Interviewer: The target is the replication-associated protein ORF2/G2P domain-containing protein, or possibly one domain of it: MSSPSPRAGDELRHMIEAVTFLNPAAVTLTLKKRAGGNVIDQIKASINFRHFRNRLDHAVLGSAAKKHGRRLRMLAVLEISADNRLHYHCIIDRPYHCSFERFSAIVREQWSKTDFGYQQIDIQDQADAGWTDYILKQRQKCSLFDSIDWANCHLIAG

The starting minibinder is: DDDKKDYKKFNFENKLSQELQLAVLKNPKGFKKDSKKIIKEIKKVVKELKKEGKYDSDLIKITIKDSKKSDSLEIYFGGDLVFSLSSKDLKKQ

Co-folded model of the target and the binder:
Amino acid sequence: MSSPSPRAGDELRHMIEAVTFLNPAAVTLTLKKRAGGNVIDQIKASINFRHFRNRLDHAVLGSAAKKHGRRLRMLAVLEISADNRLHYHCIIDRPYHCSFERFSAIVREQWSKTDFGYQQIDIQDQADAGWTDYILKQRQKCSLFDSIDWANCHLIAG
Amino acid sequence: DDDKKDYKKFNFENKLSQELQLAVLKNPKGFKKDSKKIIKEIKKVVKELKKEGKYDSDLIKITIKDSKKSDSLEIYFGGDLVFSLSSKDLKKQ
Repeated sequence: MSSPSPRAGDELRHMIEAVTFLNPAAVTLTLKKRAGGNVIDQIKASINFRHFRNRLDHAVLGSAAKKHGRRLRMLAVLEISADNRLHYHCIIDRPYHCSFERFSAIVREQWSKTDFGYQQIDIQDQADAGWTDYILKQRQKCSLFDSIDWANCHLIAG
Repeated sequence: DDDKKDYKKFNFENKLSQELQLAVLKNPKGFKKDSKKIIKEIKKVVKELKKEGKYDSDLIKITIKDSKKSDSLEIYFGGDLVFSLSSKDLKKQ
């Protein structure tokens, strides 16, 4: 019933920082403001990301994703940029058998296939603790709970 | 109508995922080998979300599949799959 305390936000940050990403990539994905007659909002962004995430999991993990529900370890944080455009900051665990070049091509392709996927995409190999801190530091207050797209995160092993 | 159903589904899905992931992250050892505890926690969270989300309880269905090689748990909202776990995922935690 009550809002989370500031200490709750710090506890969340620490729990997320303790998540082990074996081979993290830092991925920034931007969203179109409109697609067809539909204006983007938080819910449409999350649904759009779900299609992307499912396609990415299948393209990278193959039958393990389709048959056993395996998902790439991922943190997905939704925010709005200075030009009033929604975007995701993601940490995605790239499998070692999938080269960075191949992974990047798949990410760009699968994002472009979504209704709201916009062409501005940034993908960096070897996201370090600095990237995690940067994303979470801007969200360290109670609003961090509202910025994380929990349904699209996979922070648990498997 | 479709917009209101999508909003209710989004809130349920997002909150369910949040509560489950936080519970496991907070106590990964307690959930790793105890599917009974995981199922109990899922049912508790779903019950709370039904009250808070003002959902028709008939829209939410939990299915548990048991096989010789794997178990899985699935949660549906209005016939759409919104959450799944396999026994392999539970053992790796």

Designer: All structures and outcomes here are computed, not measured by experiment.

Interviewer: The first mutant carries S17K and K92R. Binder S17, in helix 1, touches target W150 and hydrogen-bonds to its backbone; K92, in helix 3, sits near target R70. Is this an improvement?

Designer: No, it's a predicted step backward. K17 bonds to the backbone of target A151 instead, but nears R53, while R92 stays by R70. Like charges probably repel, so we keep the starting design as the template for further swaps.

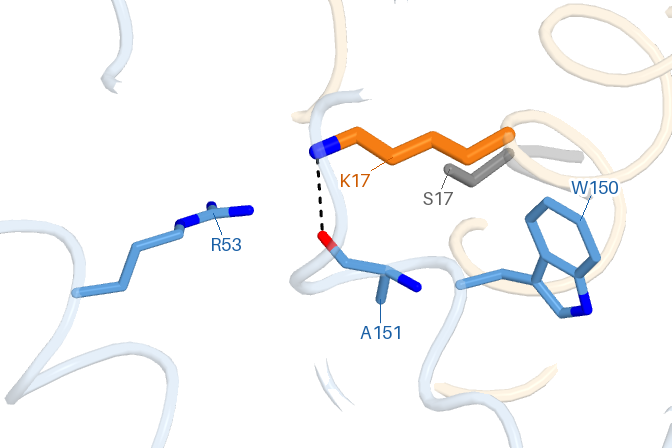
S17K beside target R53, W150 and A151, with the old side chain gray, the new one orange and target residues blue. These views use one predicted model apiece and draw its polar contacts as dashes; the text goes by what most predictions agree on, which may be fewer bonds.

Interviewer: Take Q21M and V24W in helix 1. Both old residues touch target I156, and Q21 hydrogen-bonds to the target backbone at W150, C153 and L155. Should affinity increase?

Designer: No, a large decrease is expected, and no reliable complex emerges. Methionine cannot replace those bonds and tryptophan may be too bulky, but their effects can't be separated.

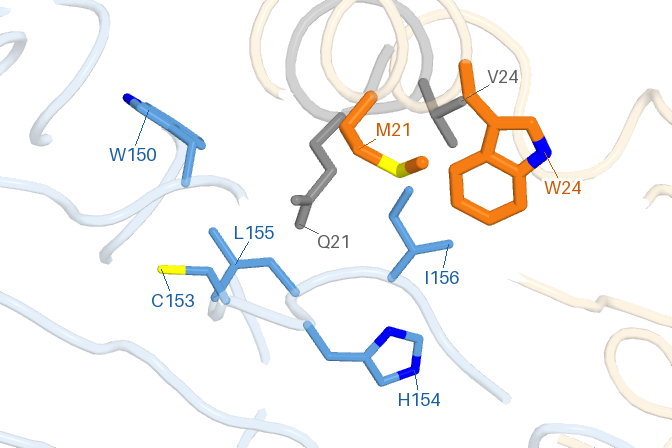
Q21M and V24W overlaid on the template's pose, near target W150 and C153 through I156.

Interviewer: Explain what F10K, E13Y, L22T and Q93I do. Binder F10 rests against target Q42, I43 and S46; E13 pairs with R50 and touches A151; L22 meets M15 and W150; Q93 touches I156.

Designer: They severely impair predicted binding, leaving the binder's placement uncertain. Giving up an aromatic contact and a salt bridge together may be too much.

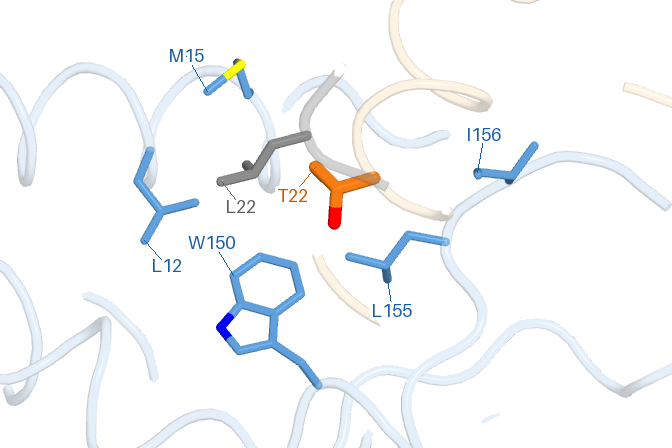
L22T overlaid on the template's pose, with target L12, M15, W150, L155 and I156.

Interviewer: Binder Y7, in helix 1, leans on target I43, while loop residue Y55 has no consistent contact. Would binding be better or worse after Y7K and Y55F?

Designer: Better, by prediction, so this becomes the template. K7 still reaches I43, and F55 stays off the interface. The binder shifts, letting its D80 form a salt bridge with target R50 and its F83 meet I156. Those gains may explain the result.

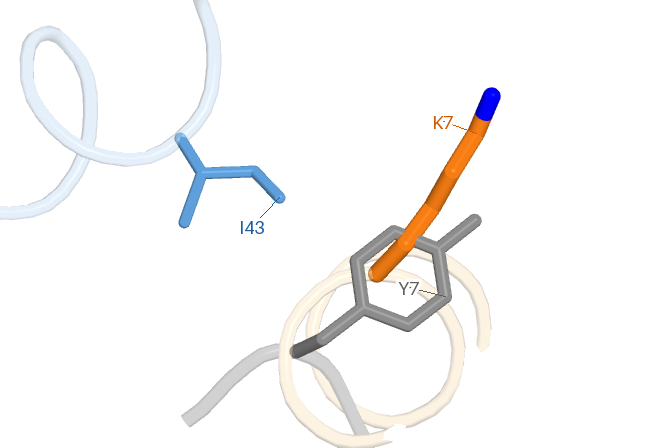
Y7K next to target I43.

Interviewer: Does Q21N with E74F improve on the template? Binder Q21 has its three backbone partners, and E74, in strand 2, grazes target G69.

Designer: No, it's a big step backward in the prediction. The binder sits differently, with N21 keeping those hydrogen bonds and F74 making no lasting contact. The contacts don't explain the drop.

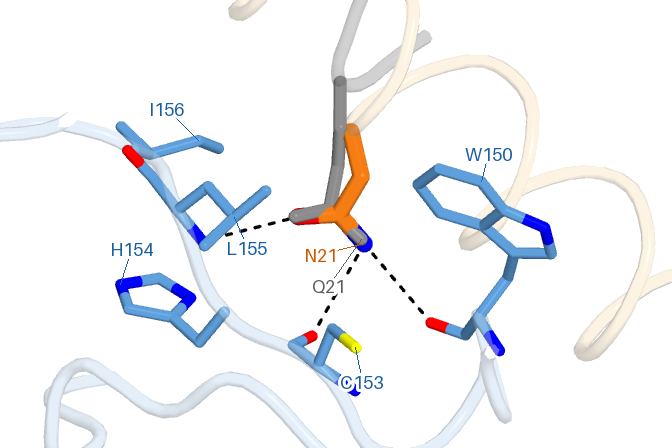
Q21N with target W150 and C153 through I156.

Interviewer: Now N11E, N14Q, L73I and V82I. Of the old residues, only helix 1's N14 engages the target, touching W150 and bonding to the backbone of W150 and A151. Is higher affinity expected?

Designer: Yes, an increase is expected, and all four enter the template. Q14 keeps those bonds and adds one to target D149, plausibly through its longer reach. Binder I82 gains a backbone hydrogen bond with target R50. No single swap can take the credit.

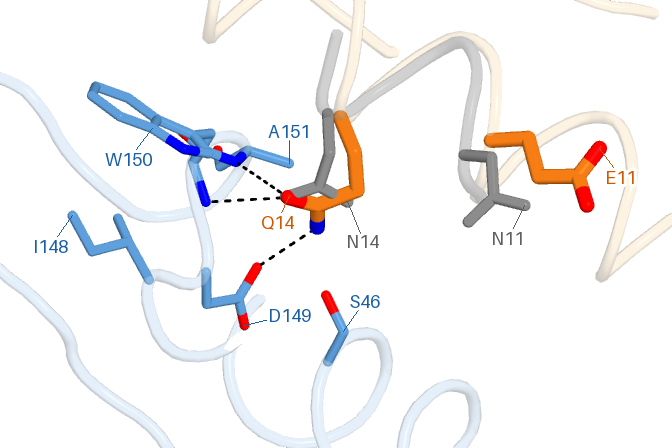
N14Q and N11E, shown with target S46 and I148 through A151.

Interviewer: What do K7F and I82S do? Binder K7 lies against target I43, and I82, in strand 3, has that bond to R50.

Designer: They impair modelled binding, so neither stays. F7 still meets I43, but S82 loses the bond and only brushes target R53, R71 and A151. The smaller side chain may hold the strand less firmly.

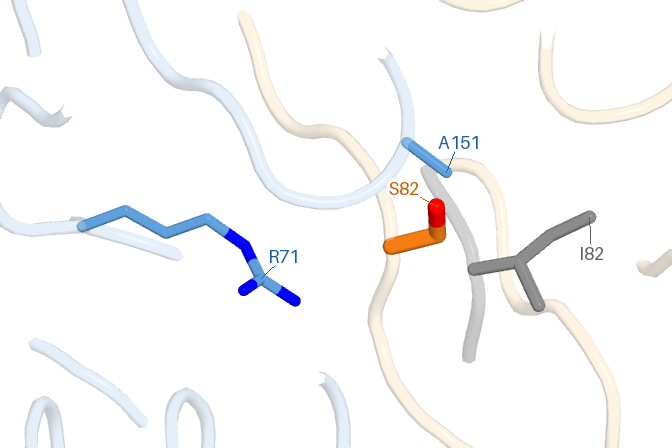
I82S near target R71 and A151, with the old binder overlaid on the new pose.

Interviewer: Better or worse after K7R and Q14E? Binder K7 touches target I43, and Q14 bonds to D149 and the W150 and A151 backbone.

Designer: Much worse, apparently: the prediction finds no dependable arrangement. Glutamate lacks glutamine's hydrogen-bond donor and would bring negative charge toward target D149. That is a likely cause, though K7R may contribute.

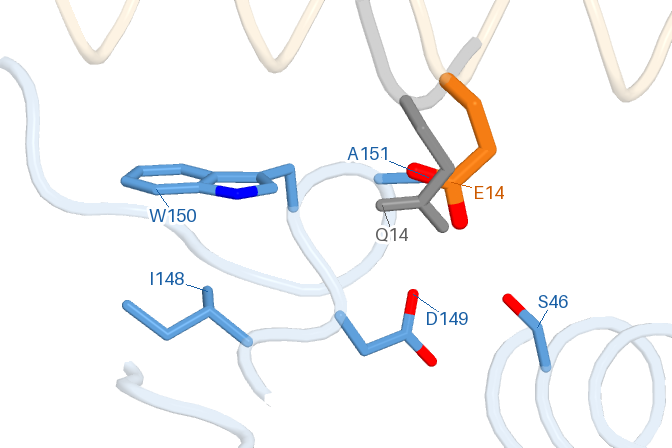
Q14E with target S46 and I148 through A151.

Interviewer: Is K15L with L25V an improvement? Both are in helix 1, where K15 has no regular target partner and L25 touches target L155.

Designer: No, it's a large predicted setback. L15 stays out of contact and V25 meets target M15 instead. Binder Q21 and L85 lose target I156, and D89 loses A157. Perhaps the shorter valine unsettles this hydrophobic patch.

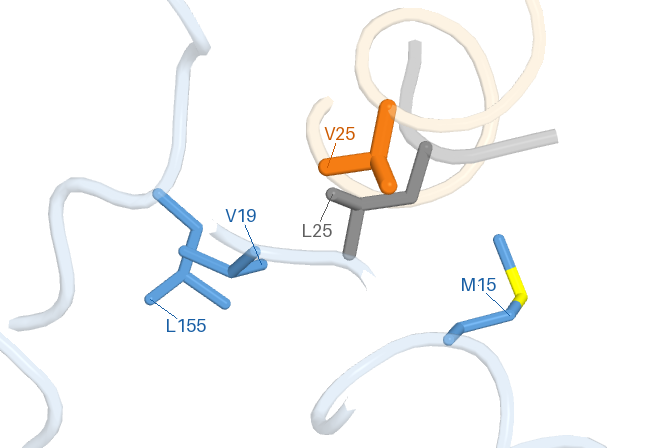
L25V among target M15, V19 and L155.

Interviewer: Should Q14R and S17I raise affinity? Binder Q14 bonds to target D149, W150 and A151, and S17 sits against W150.

Designer: No, a steep decrease is expected, with no trustworthy binding geometry. Arginine could in principle pair with D149, but two larger side chains may crowd this stretch of the target.

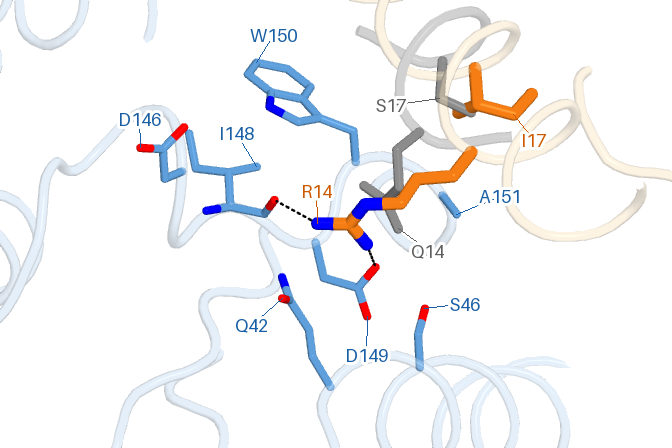
Q14R and S17I with target Q42, S46, D146 and I148 through A151.

Interviewer: Explain the effect of S17A and D89Y. Binder S17 touches target W150; D89, in helix 3, forms a salt bridge with target R70 and touches A157.

Designer: They enhance predicted binding and join the template. A17 nestles against target W150 and A151, while Y89 gives up the bridge and just skims G158. A small nonpolar side chain seems to suit position 17, where lysine and isoleucine appeared in poorer mutants, though none was tested alone.

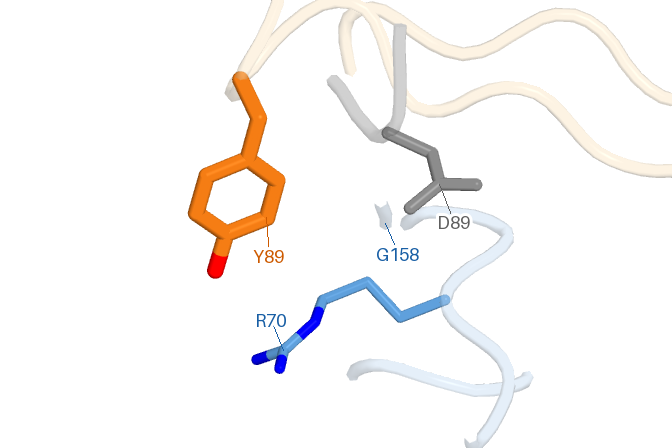
D89Y near target R70 and G158, with the old binder overlaid on the new pose.

Interviewer: Better or worse with Q14F, Q21F, V24F and K26Y? Binder Q14 and Q21 hydrogen-bond to the target, V24 touches its I156, and K26 its M15.

Designer: Far worse, as modelled, with no convincing complex. Four aromatic rings on helix 1 probably overfill the interface while removing the amides' hydrogen bonds.

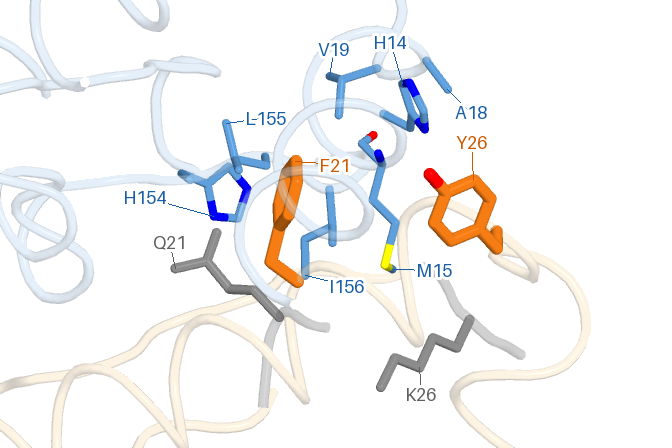
Q21F and K26Y overlaid on the template's pose, with target H14, M15, A18, V19 and H154 through I156.

Interviewer: Do L22G and K26L improve on the template? Binder L22 contacts target L12 and M15, and K26 also contacts M15.

Designer: No, the prediction is on par, and the template stands. G22 hardly reaches M15, while L26 lies against it. Either this end of helix 1 is tolerant, or the new leucine offsets the lost one.

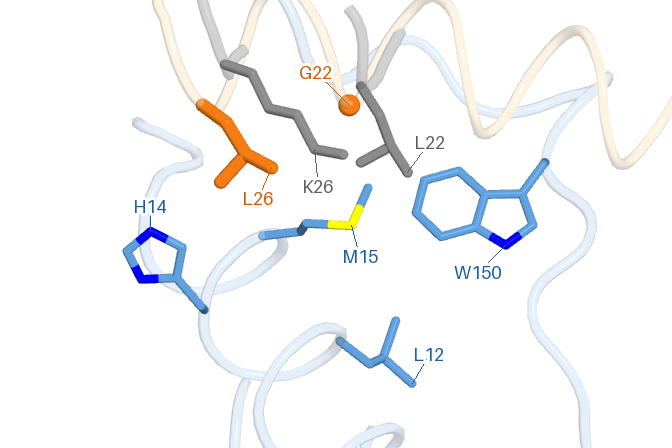
L22G and K26L with target L12, H14, M15 and W150.

Interviewer: Would F10M and Q21E increase affinity? Binder F10 covers target Q42, I43 and S46, and Q21 bonds to the backbone of W150, C153 and L155.

Designer: No, a large decrease is expected. M10 loses S46, and E21 touches W150 but bonds only to L155. Glutamate cannot donate hydrogen bonds to backbone carbonyls, and methionine may cover less surface than the ring.

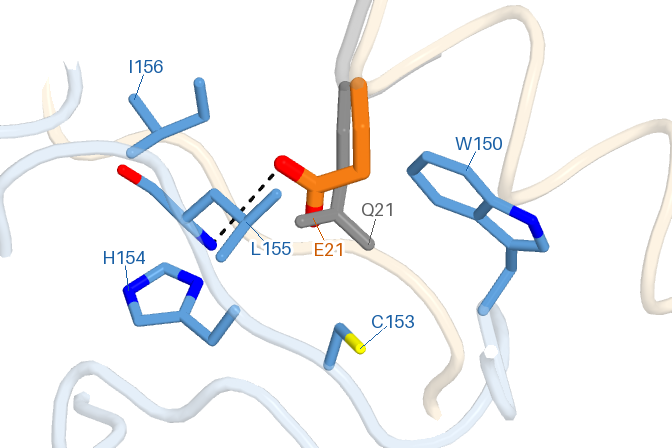
Q21E beside target W150 and C153 through I156.

Interviewer: What does Q21E do alongside L81K? Binder Q21 has those same three bonds, and L81, in strand 3, lightly touches target R71.

Designer: The pair impairs predicted binding, though less severely. E21 again keeps only the L155 bond, and K81 grazes target R50. Two poorer mutants now share Q21E, suggesting that an acid is unwelcome there.

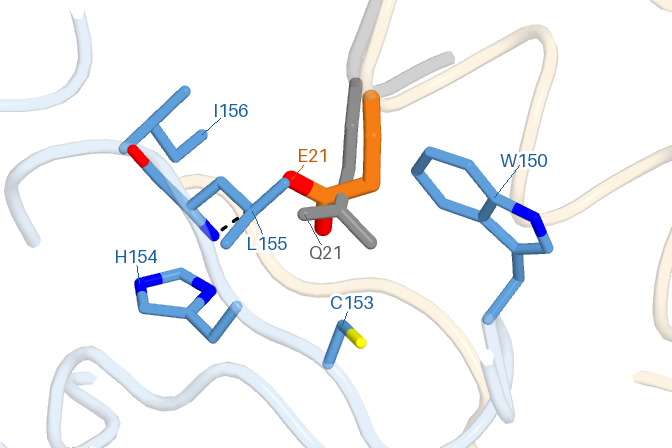
Q21E in this mutant, with target W150 and C153 through I156.

Interviewer: Consider F10Y, E13W, L85G and Y89W. Binder F10 meets target Q42, I43 and S46, and E13 meets A151. L85 brushes I156 and A157, and Y89 brushes G158. Better or worse?

Designer: Much worse, the prediction says. Y10 keeps its partners and W89 gains target A157, but W13 only skims R50 and G85 loses contact. Glycine may loosen strand 3, and tryptophan cannot complement R50's charge, though blame is hard to assign.

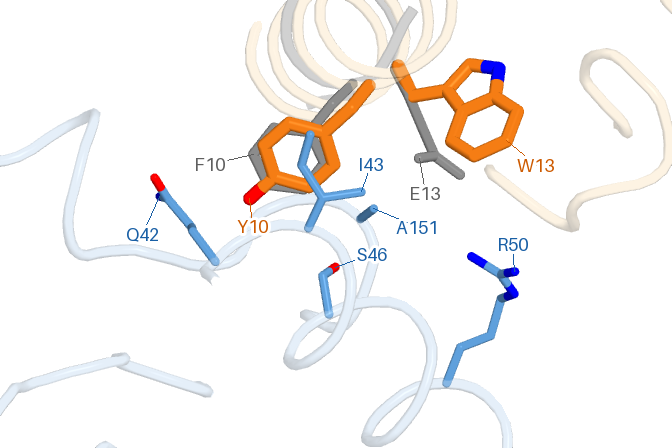
F10Y and E13W with target Q42, I43, S46, R50 and A151.

Interviewer: Is Q21N with L85V an improvement? Binder Q21 bonds to the target backbone and touches W150 and C153; L85, in strand 3, just reaches target I156 and A157.

Designer: Yes, a predicted improvement, and the new template. N21 touches W150 without the hydrogen bonds, so they aren't indispensable. V85 settles against I156, and binder K69 and S70 engage target H68. Valine's preference for strands may help. Q21N fared badly alongside E74F, so its effect seems to depend on context.

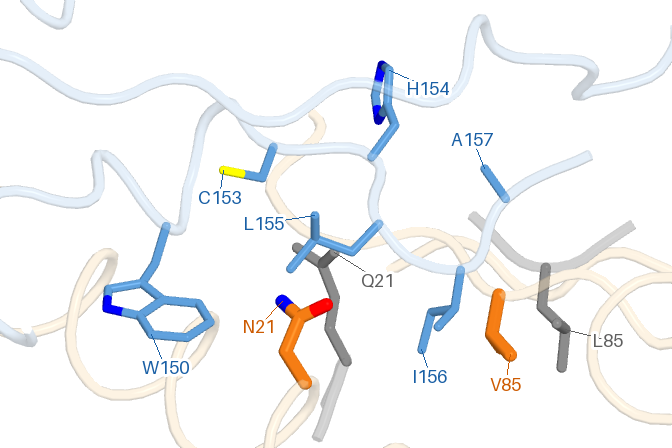
Q21N and L85V with target W150 and C153 through A157.

Interviewer: Are K88E and Y89D, in helix 3, expected to raise affinity? Binder K88 has no stable partner, while Y89 now rests against target R73 and I156.

Designer: No, a large decrease is expected. E88 gains a salt bridge to target R70, but D89 retains only I156, and binder K69 and S70 let go of H68. The new charge pair apparently can't repay those losses.

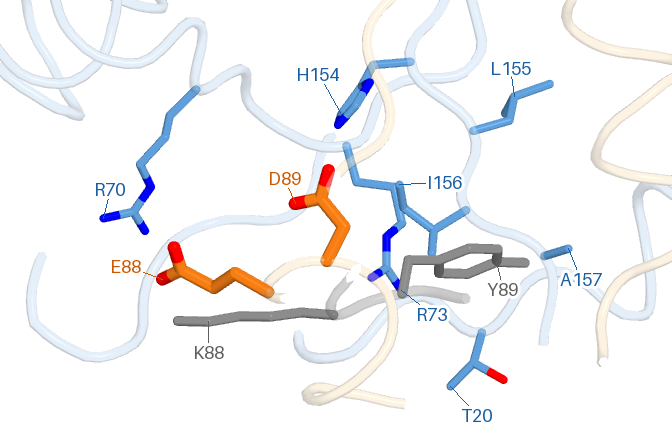
Y89D and K88E with target T20, R70, R73 and H154 through A157.

Interviewer: Which design comes out best overall?

Designer: The template carrying Y7K, N11E, N14Q, S17A, Q21N, Y55F, L73I, V82I, L85V and D89Y. Its interface is modelled with confidence, and it is predicted to bind far better than the start: DDDKKDKKKFEFEQKLAQELNLAVLKNPKGFKKDSKKIIKEIKKVVKELKKEGKFDSDLIKITIKDSKKSDSIEIYFGGDLIFSVSSKYLKKQ

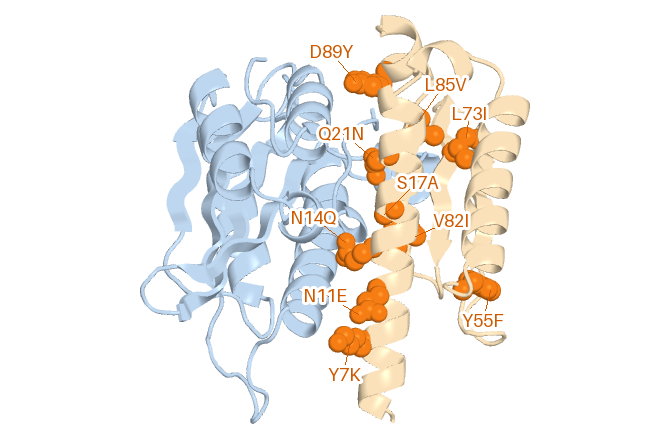
The whole final complex, with the target pale blue, the binder pale orange and side chains that differ from the start as orange spheres.

Interviewer: What does this target want from a binder?

Designer: The predictions favor a helix fitted closely against target D149, W150 and A151, with glutamine at binder position 14, a small residue at 17 and a neutral amide at 21. They also favor phenylalanine at binder 10 against target I43, and leucine at 25 near target M15.

On the binder's strands, they favor hydrophobic residues at 82, 83 and 85, meeting target A151 and I156, followed by tyrosine at 89 against target R73 and I156. Binder acids E13 and D80 complement target R50, and E74 complements R71.

They disfavor bulk or charge at binder 14, 17 and 21, tiny residues at 82 and 85, and trading the contacts around 89 for a salt bridge. Since the swaps always came in groups, each single-position preference remains an inference.